Client: My target is a DUF6848 domain-containing protein from Eubacteriales: MEDKSKEKSLKVEELKKKYGKLYEIKTEIEPRGEYETVAMLFYFKKPKTSSFNRYIRDMSKDSIRAMNNFVRDNIIEEQLEEIESQLEKYPALGLGVGEKLLSMLGLPKTTNFKLL
The starting design is a 94-residue minibinder: SIELKMELIEYLNELLAKYNPVAAKAFDYQSNIILSLYQRVIDDGDDGDDGDDGDDRDEQLSIIMAMFTSLIKSMIKLLKQEIEKEKKKKKKHH

Structure prediction before any mutation:
């Protein structure tokens, strides 16, 4: 029963002034229906090509960690500590949020990165 | 082989989708990224890069294989966690 703590949500208009365009990602973590659904709302900057290149480099080592790092790279500063704790609690959280972030980039045909 | 890794990825993803469809979608997206990179490496090798990148291509293919292997390991790890979570739900019920 955390309904009252959710009313301390961030003021989106102030965040838009600080970061410019924001990307809102809503996610729900459901442990198969017997427990409380955990709904989360996170705001992201548009990922830069350098962040995507880091993600590609990281994938050969640990694909879940690669996605979590991509998410950490791009979340607004105000939510970094919150998402860090949730990433530890819910291993699939970074995968879901990161997939949506990656889809914002698309798979760019004009990216001229070379695999190292 | 890459074909065997792709078959395994598809199988694991079908299993994982029963437990966590969000994760299954994310792993499918990751596999498509790796396939796209693989296709670029193959296409560059065939398009007459006249031998100046030979060592780079072998290294790129090695990295591609590591990406597939890492993806498979991550899928197995999460699938095990989801199966264990399901077992605990059944025991904890009574």
């Amino acid at each position: 029963m955390e309904d009252k703590s959710k009313e301390k949500s961030l003021k989106v208009e102030e965040l838009k002034k600080k970061y410019g365009k924001l990307y809102e990602i809503k996610t729900e973590i459901e442990p198969r229906g017997e427990y409380e659904t955990v709904a989360m709302l996170f705001y992201f900057k548009k990922p830069k090509t350098s962040s995507f290149n880091r993600y590609i480099r990281d994938m050969s080592k640990d694909s879940i960690r690669a996605m979590n790092n991509f998410v950490r790279d791009n979340i607004i500063e105000e939510q970094l500590e919150e998402i860090e704790s949730q990433l530890e609690k819910y291993p699939a959280l970074g995968l879901g949020v990161g997939e949506k972030l990656l889809s914002m980039l698309g798979l760019p045909k004009t990216t001229n990165f070379k695999l190292l | 082989s890459i074909e065997l890794k792709m078959e395994l990825i598809e199988y694991l993803n079908e299993l994982l989708a029963k437990y966590n469809p969000v994760a299954a979608k994310a792993f499918d997206y990751q596999s498509n990224i790796i396939l796209s990179l693989y296709q670029r490496v193959i296409d560059d090798g065939d398009d007459g890069d006249d031998g100046d990148d030979g060592d780079d291509r072998d290294e790129q293919l090695s990295i591609i294989m590591a990406m597939f292997t890492s993806l498979i390991k991550s899928m197995i790890k999460l699938l095990k966690q989801e199966i264990e979570k399901e077992k605990k739900k059944k025991k904890k019920h009574h």
How does it sit?

Consultant: Its second and third helices face the target. On helix 2, Lys25, Ala26, Phe27 and Tyr29 cover the area around target Leu95 and Glu99, Gln30 hydrogen-bonds to target Tyr55, and Ile34 and Leu37 meet target Met59 and Ile56. On helix 3, Met67 lies against that same pair, while Ser70 and Ser74 form hydrogen bonds around target Ser63. All structures and outcomes here come from computation, not experiment.

Client: What do p.Arg40Trp and p.Ser74Thr do together?

Consultant: They are predicted to be strongly deleterious. Binder Arg40 originally grazes target Lys109, while Ser74 bonds to target Ser63 and touches Ile64 beside it. The variant cannot be placed reliably, and neither mutation can be blamed alone.

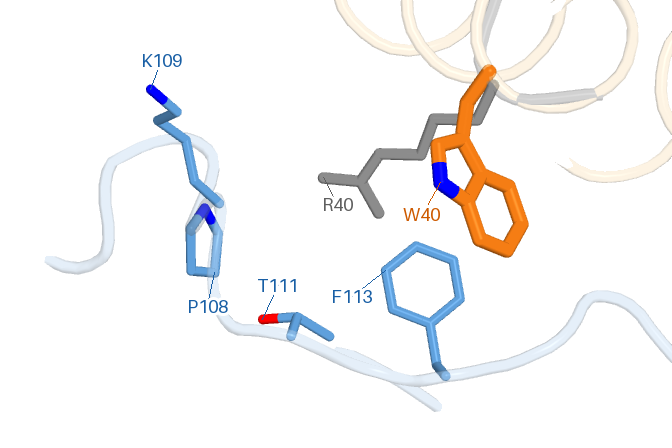
The p.Arg40Trp site overlaid on the earlier pose, old side chain gray and new orange, with target Pro108, Lys109 and Thr111 in blue. In every panel, a dashed line is a polar contact in that particular model; the discussion ignores those that don't recur across predictions.

Client: And p.Lys89Tyr?

Consultant: It is expected to help, so this variant becomes the template for further mutations. Near the end of helix 3, lysine only brushes target Arg32 through Tyr35. Tyrosine rests against target Tyr35, and binder Lys85 gains contact with target Arg32. Aromatic packing may explain the improvement.

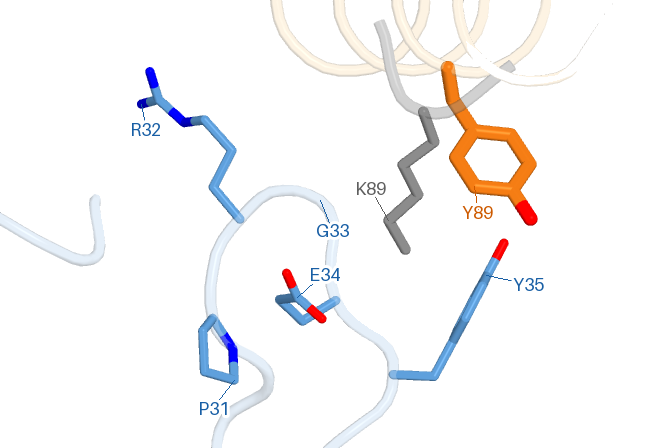
The p.Lys89Tyr site with target Arg32 through Tyr35.

Client: What about p.Ser36Pro?

Consultant: That is predicted to weaken binding, so serine stays. Its faint contact with target Thr111 disappears, but the likelier cost is that proline, lacking a backbone amide hydrogen, disturbs helix 2.

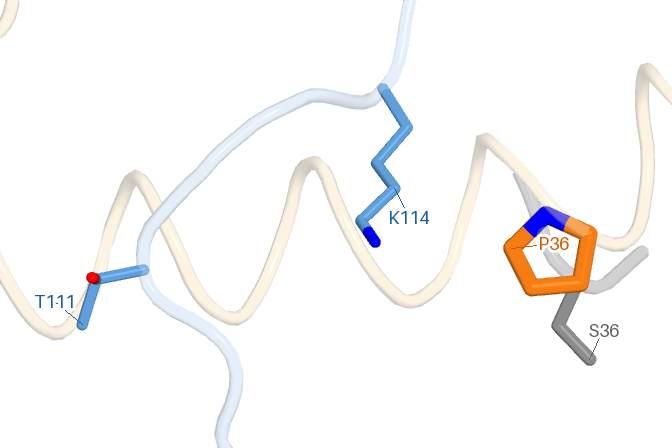
The p.Ser36Pro site with target Thr111 and Lys114.

Client: How does p.Ile34Leu fare?

Consultant: It is expected to hurt badly. Isoleucine nestles against target Met59, whereas leucine leaves no dependable pose. Both are hydrophobic and equal in size, which suggests that the position of the branch matters.

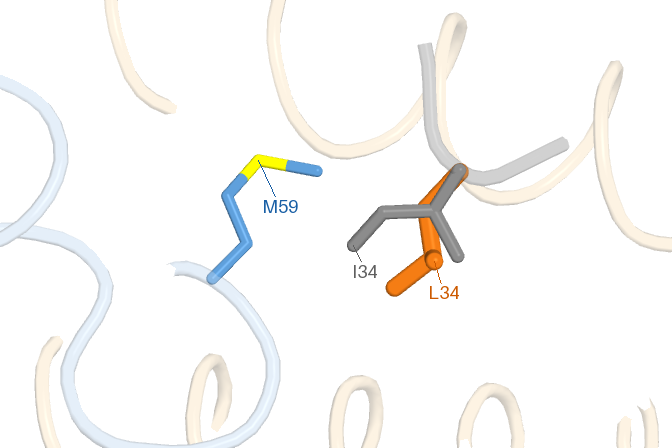
The p.Ile34Leu mutation overlaid on the earlier pose, with target Met59.

Client: And p.Gln30Thr?

Consultant: The prediction is strongly deleterious. Glutamine hydrogen-bonds to the target's Tyr55 and Ser63 backbone and touches its Met67. The variant's placement is uncertain; threonine is probably too short to bridge those partners.

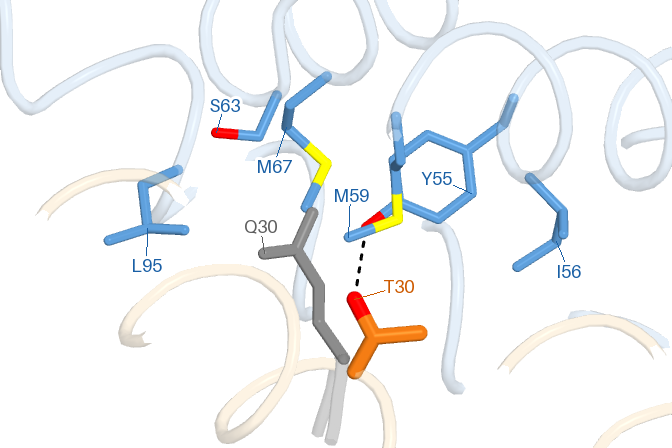
The p.Gln30Thr site with target Tyr55, Ser63 and Met67.

Client: What does p.Ile34Trp do?

Consultant: It is predicted to weaken binding greatly. No convincing arrangement replaces isoleucine's fit against target Met59. Together with the leucine result, this suggests a site that needs a particular shape as well as hydrophobicity.

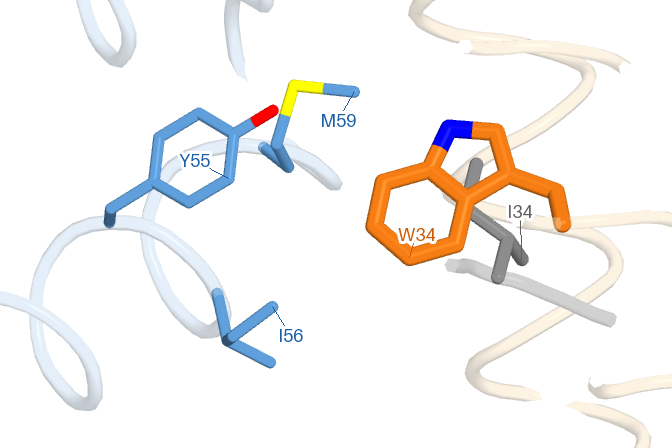
The p.Ile34Trp site with target Tyr55, Ile56 and Met59.

Client: How about p.Ala26Arg?

Consultant: It is expected to hurt severely. Alanine sits against target Leu95, and with arginine the binder has no reliable position. A long, charged side chain probably cannot fit where a methyl group approaches so closely.

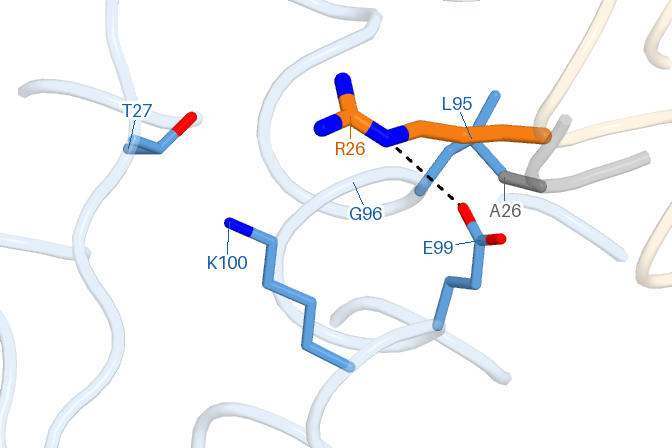
The p.Ala26Arg site with target Leu95, Gly96 and Glu99.

Client: And p.Ser74Tyr?

Consultant: Much weaker binding is predicted. Serine bonds to target Ser63 and lies against target Ile64, while the tyrosine variant yields no trustworthy pose. The ring may simply lack room.

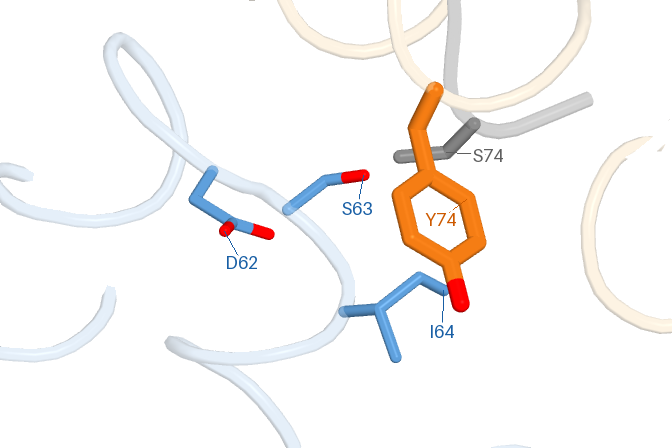
The p.Ser74Tyr site with target Asp62, Ser63 and Ile64.

Client: What happens with p.Leu78Asn?

Consultant: It is predicted to be highly deleterious. In the template, this helix 3 leucine leans on target Pro91; with asparagine, the docking is unclear. A polar amide presumably replaces that nonpolar surface poorly, and may also destabilize the helix.

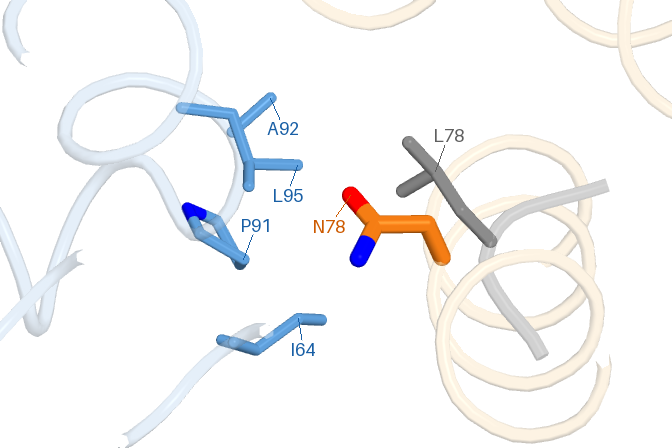
The p.Leu78Asn site with target Ile64 and Pro91.

Client: And p.Tyr29Thr?

Consultant: This one is predicted to strengthen binding and joins p.Lys89Tyr in the template. Tyrosine spreads across target Glu99, Leu102 and Ser103. Threonine touches only Glu99 but adds a hydrogen bond to it. That bond may outweigh the lost packing, including binder Lys85's contact with target Arg32.

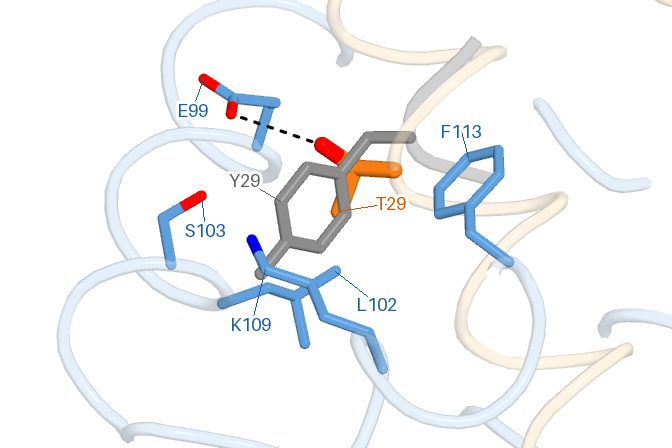
The p.Tyr29Thr site with target Glu99, Leu102 and Ser103.

Client: What about p.Ser70Asp?

Consultant: It is expected to hurt greatly. Serine hydrogen-bonds to the target backbone at Met59, Lys61, Asp62 and Ser63. Aspartate keeps only the bonds to Asp62 and Ser63, and brings its negative charge near that of Asp62. The binder shifts, and its Gln30 loses the bond to target Tyr55. Repulsion and lost hydrogen bonds probably both contribute.

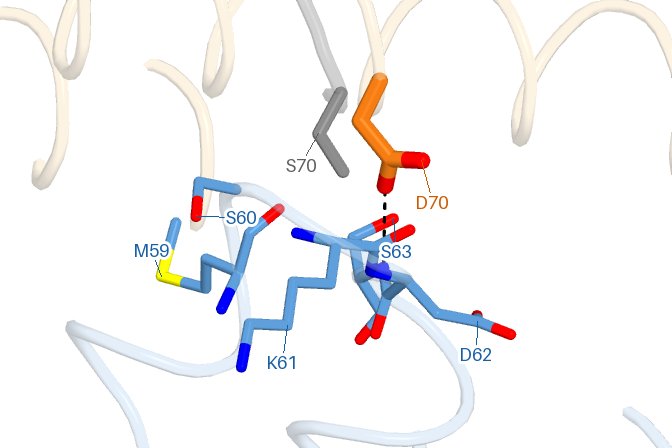
The p.Ser70Asp site with target Met59 through Ser63.

Client: How do p.Thr29Tyr and p.Arg40Ile fare together?

Consultant: The pair is predicted to be strongly deleterious. Tyrosine regains target Leu102 and Ser103 but gives up the hydrogen bond to target Glu99, which also loses contact with binder Lys25 and Ala26. Arginine skims target Pro108, whereas isoleucine has no lasting partner. Undoing the earlier gain likely explains part of the decline, but isoleucine's effect is not isolated.

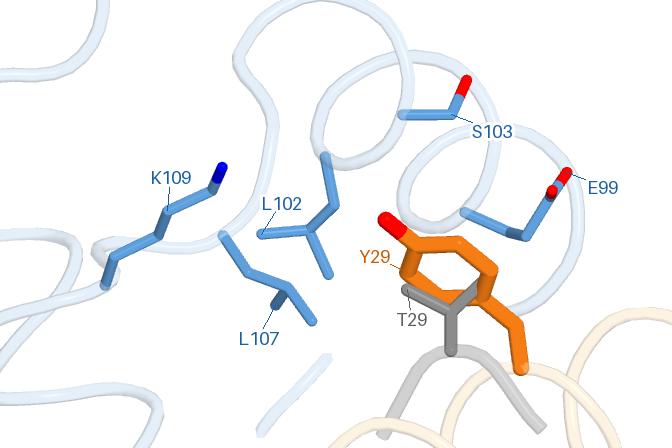
The p.Thr29Tyr site with target Glu99, Leu102 and Ser103.

Client: And p.Ser31Asp?

Consultant: Binding is predicted to weaken sharply. This helix 2 serine has no persistent target contact, and the variant cannot be positioned with confidence, so the contacts do not explain the result.

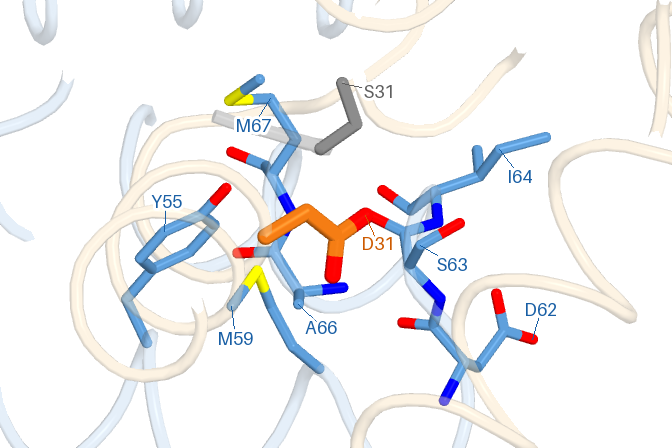
The p.Ser31Asp mutation overlaid on the earlier pose, with target Met59, Asp62 and Ser63.

Client: What does p.Gln30Gly do?

Consultant: It is expected to hurt badly. Glutamine's bonds to the target's Tyr55 and Ser63 backbone vanish, its packing on target Met59 and Met67 dwindles to a brush with Met59, and the binder moves. A new contact between binder Gln60 and target Leu115 does not compensate. As with threonine, reach seems to be missing.

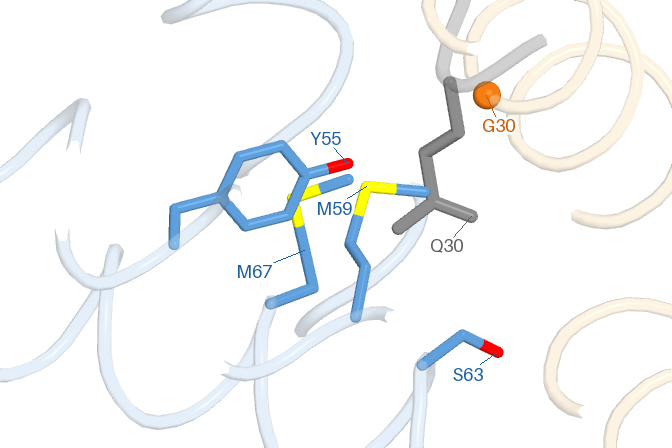
The p.Gln30Gly site with target Tyr55, Met59, Ser63 and Met67.

Client: How about p.Ala23Ser?

Consultant: It is predicted to be deleterious. On helix 2, alanine just reaches target Leu95, and serine only grazes target Ala92 and Leu95. A hydroxyl probably suits this nonpolar patch poorly.

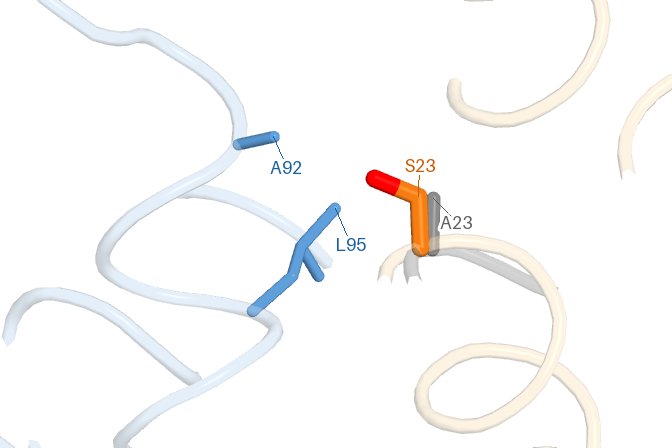
The p.Ala23Ser site with target Ala92 and Leu95.

Client: And p.Ala23Phe with p.Gln60Lys?

Consultant: Together they are predicted to be beneficial, and both enter the template. Where alanine scarcely meets target Leu95, phenylalanine covers target Pro91, Ala92 and Leu95. The pose adjusts, bringing binder Leu78 against target Ile64. Binder position 60 has no stable target contact before or after. Filling the nonpolar patch is a plausible cause, though neither mutation is assessed alone.

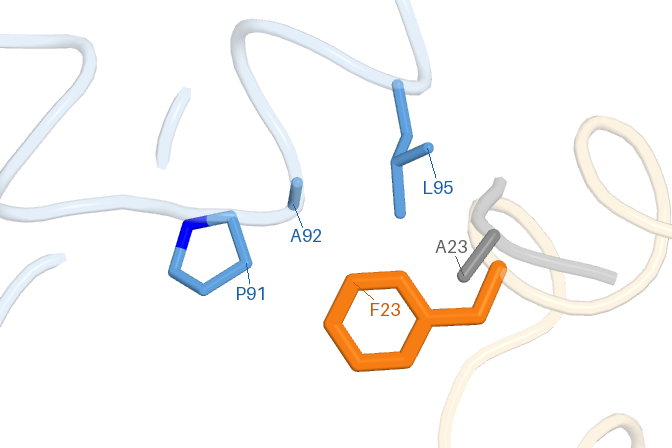
The p.Ala23Phe site with target Pro91, Ala92 and Leu95.

Client: What about p.Ser74Ala?

Consultant: It is predicted to be neutral, and the template keeps serine. Alanine drops the bond to target Ser63 but still touches target Ile64, which binder Phe27 no longer reaches. Given the tyrosine result, small size may matter more here than the hydrogen bond.

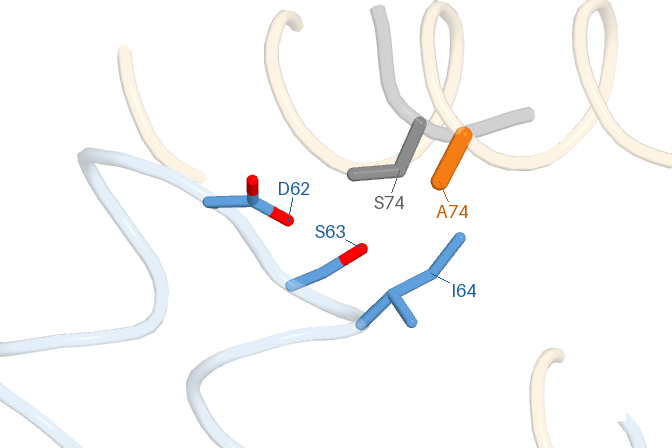
The p.Ser74Ala site with target Asp62, Ser63 and Ile64.

Client: Which design comes out best overall?

Consultant: The one carrying p.Ala23Phe, p.Tyr29Thr, p.Gln60Lys and p.Lys89Tyr. Its interface is modelled confidently, and it is predicted to bind far better than the start.
Its sequence is: SIELKMELIEYLNELLAKYNPVFAKAFDTQSNIILSLYQRVIDDGDDGDDGDDGDDRDEKLSIIMAMFTSLIKSMIKLLKQEIEKEKKYKKKHH

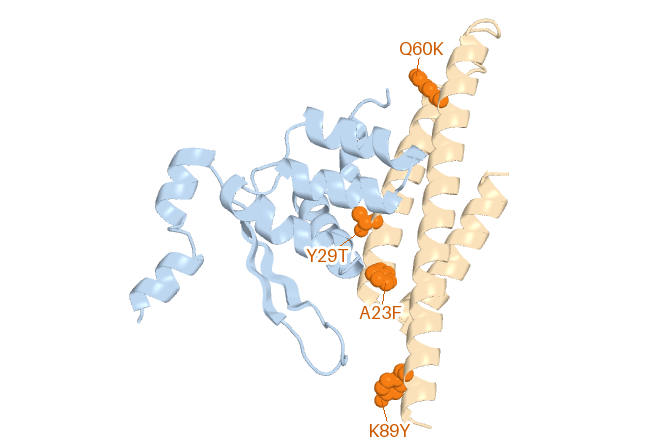
The final complex, target pale blue and binder pale orange, with side chains that differ from the start as orange spheres.

Client: So what does this target want from a binder?

Consultant: The predictions favor well-placed hydrogen bonds surrounded by fitted nonpolar packing. The binder's Gln30 spans target Tyr55 and Ser63, its small, uncharged Ser70 meets the target backbone, and its Thr29 bonds to target Glu99. Binder Ile34, Leu37 and Met67 supply hydrophobic cover around target Ile56 and Met59, as binder Phe23 and Leu78 do around target Pro91. Small side chains are preferred at binder positions 26 and 74. Tyrosine is favored at 89, although its contact with target Tyr35 is not among those of the final interface.

On the binder, the predictions argue against shortening Gln30, reshaping Ile34, adding bulk at 26 or 74, placing small polar residues at 23 or 78, introducing aspartate at 31 or 70, and putting proline at 36.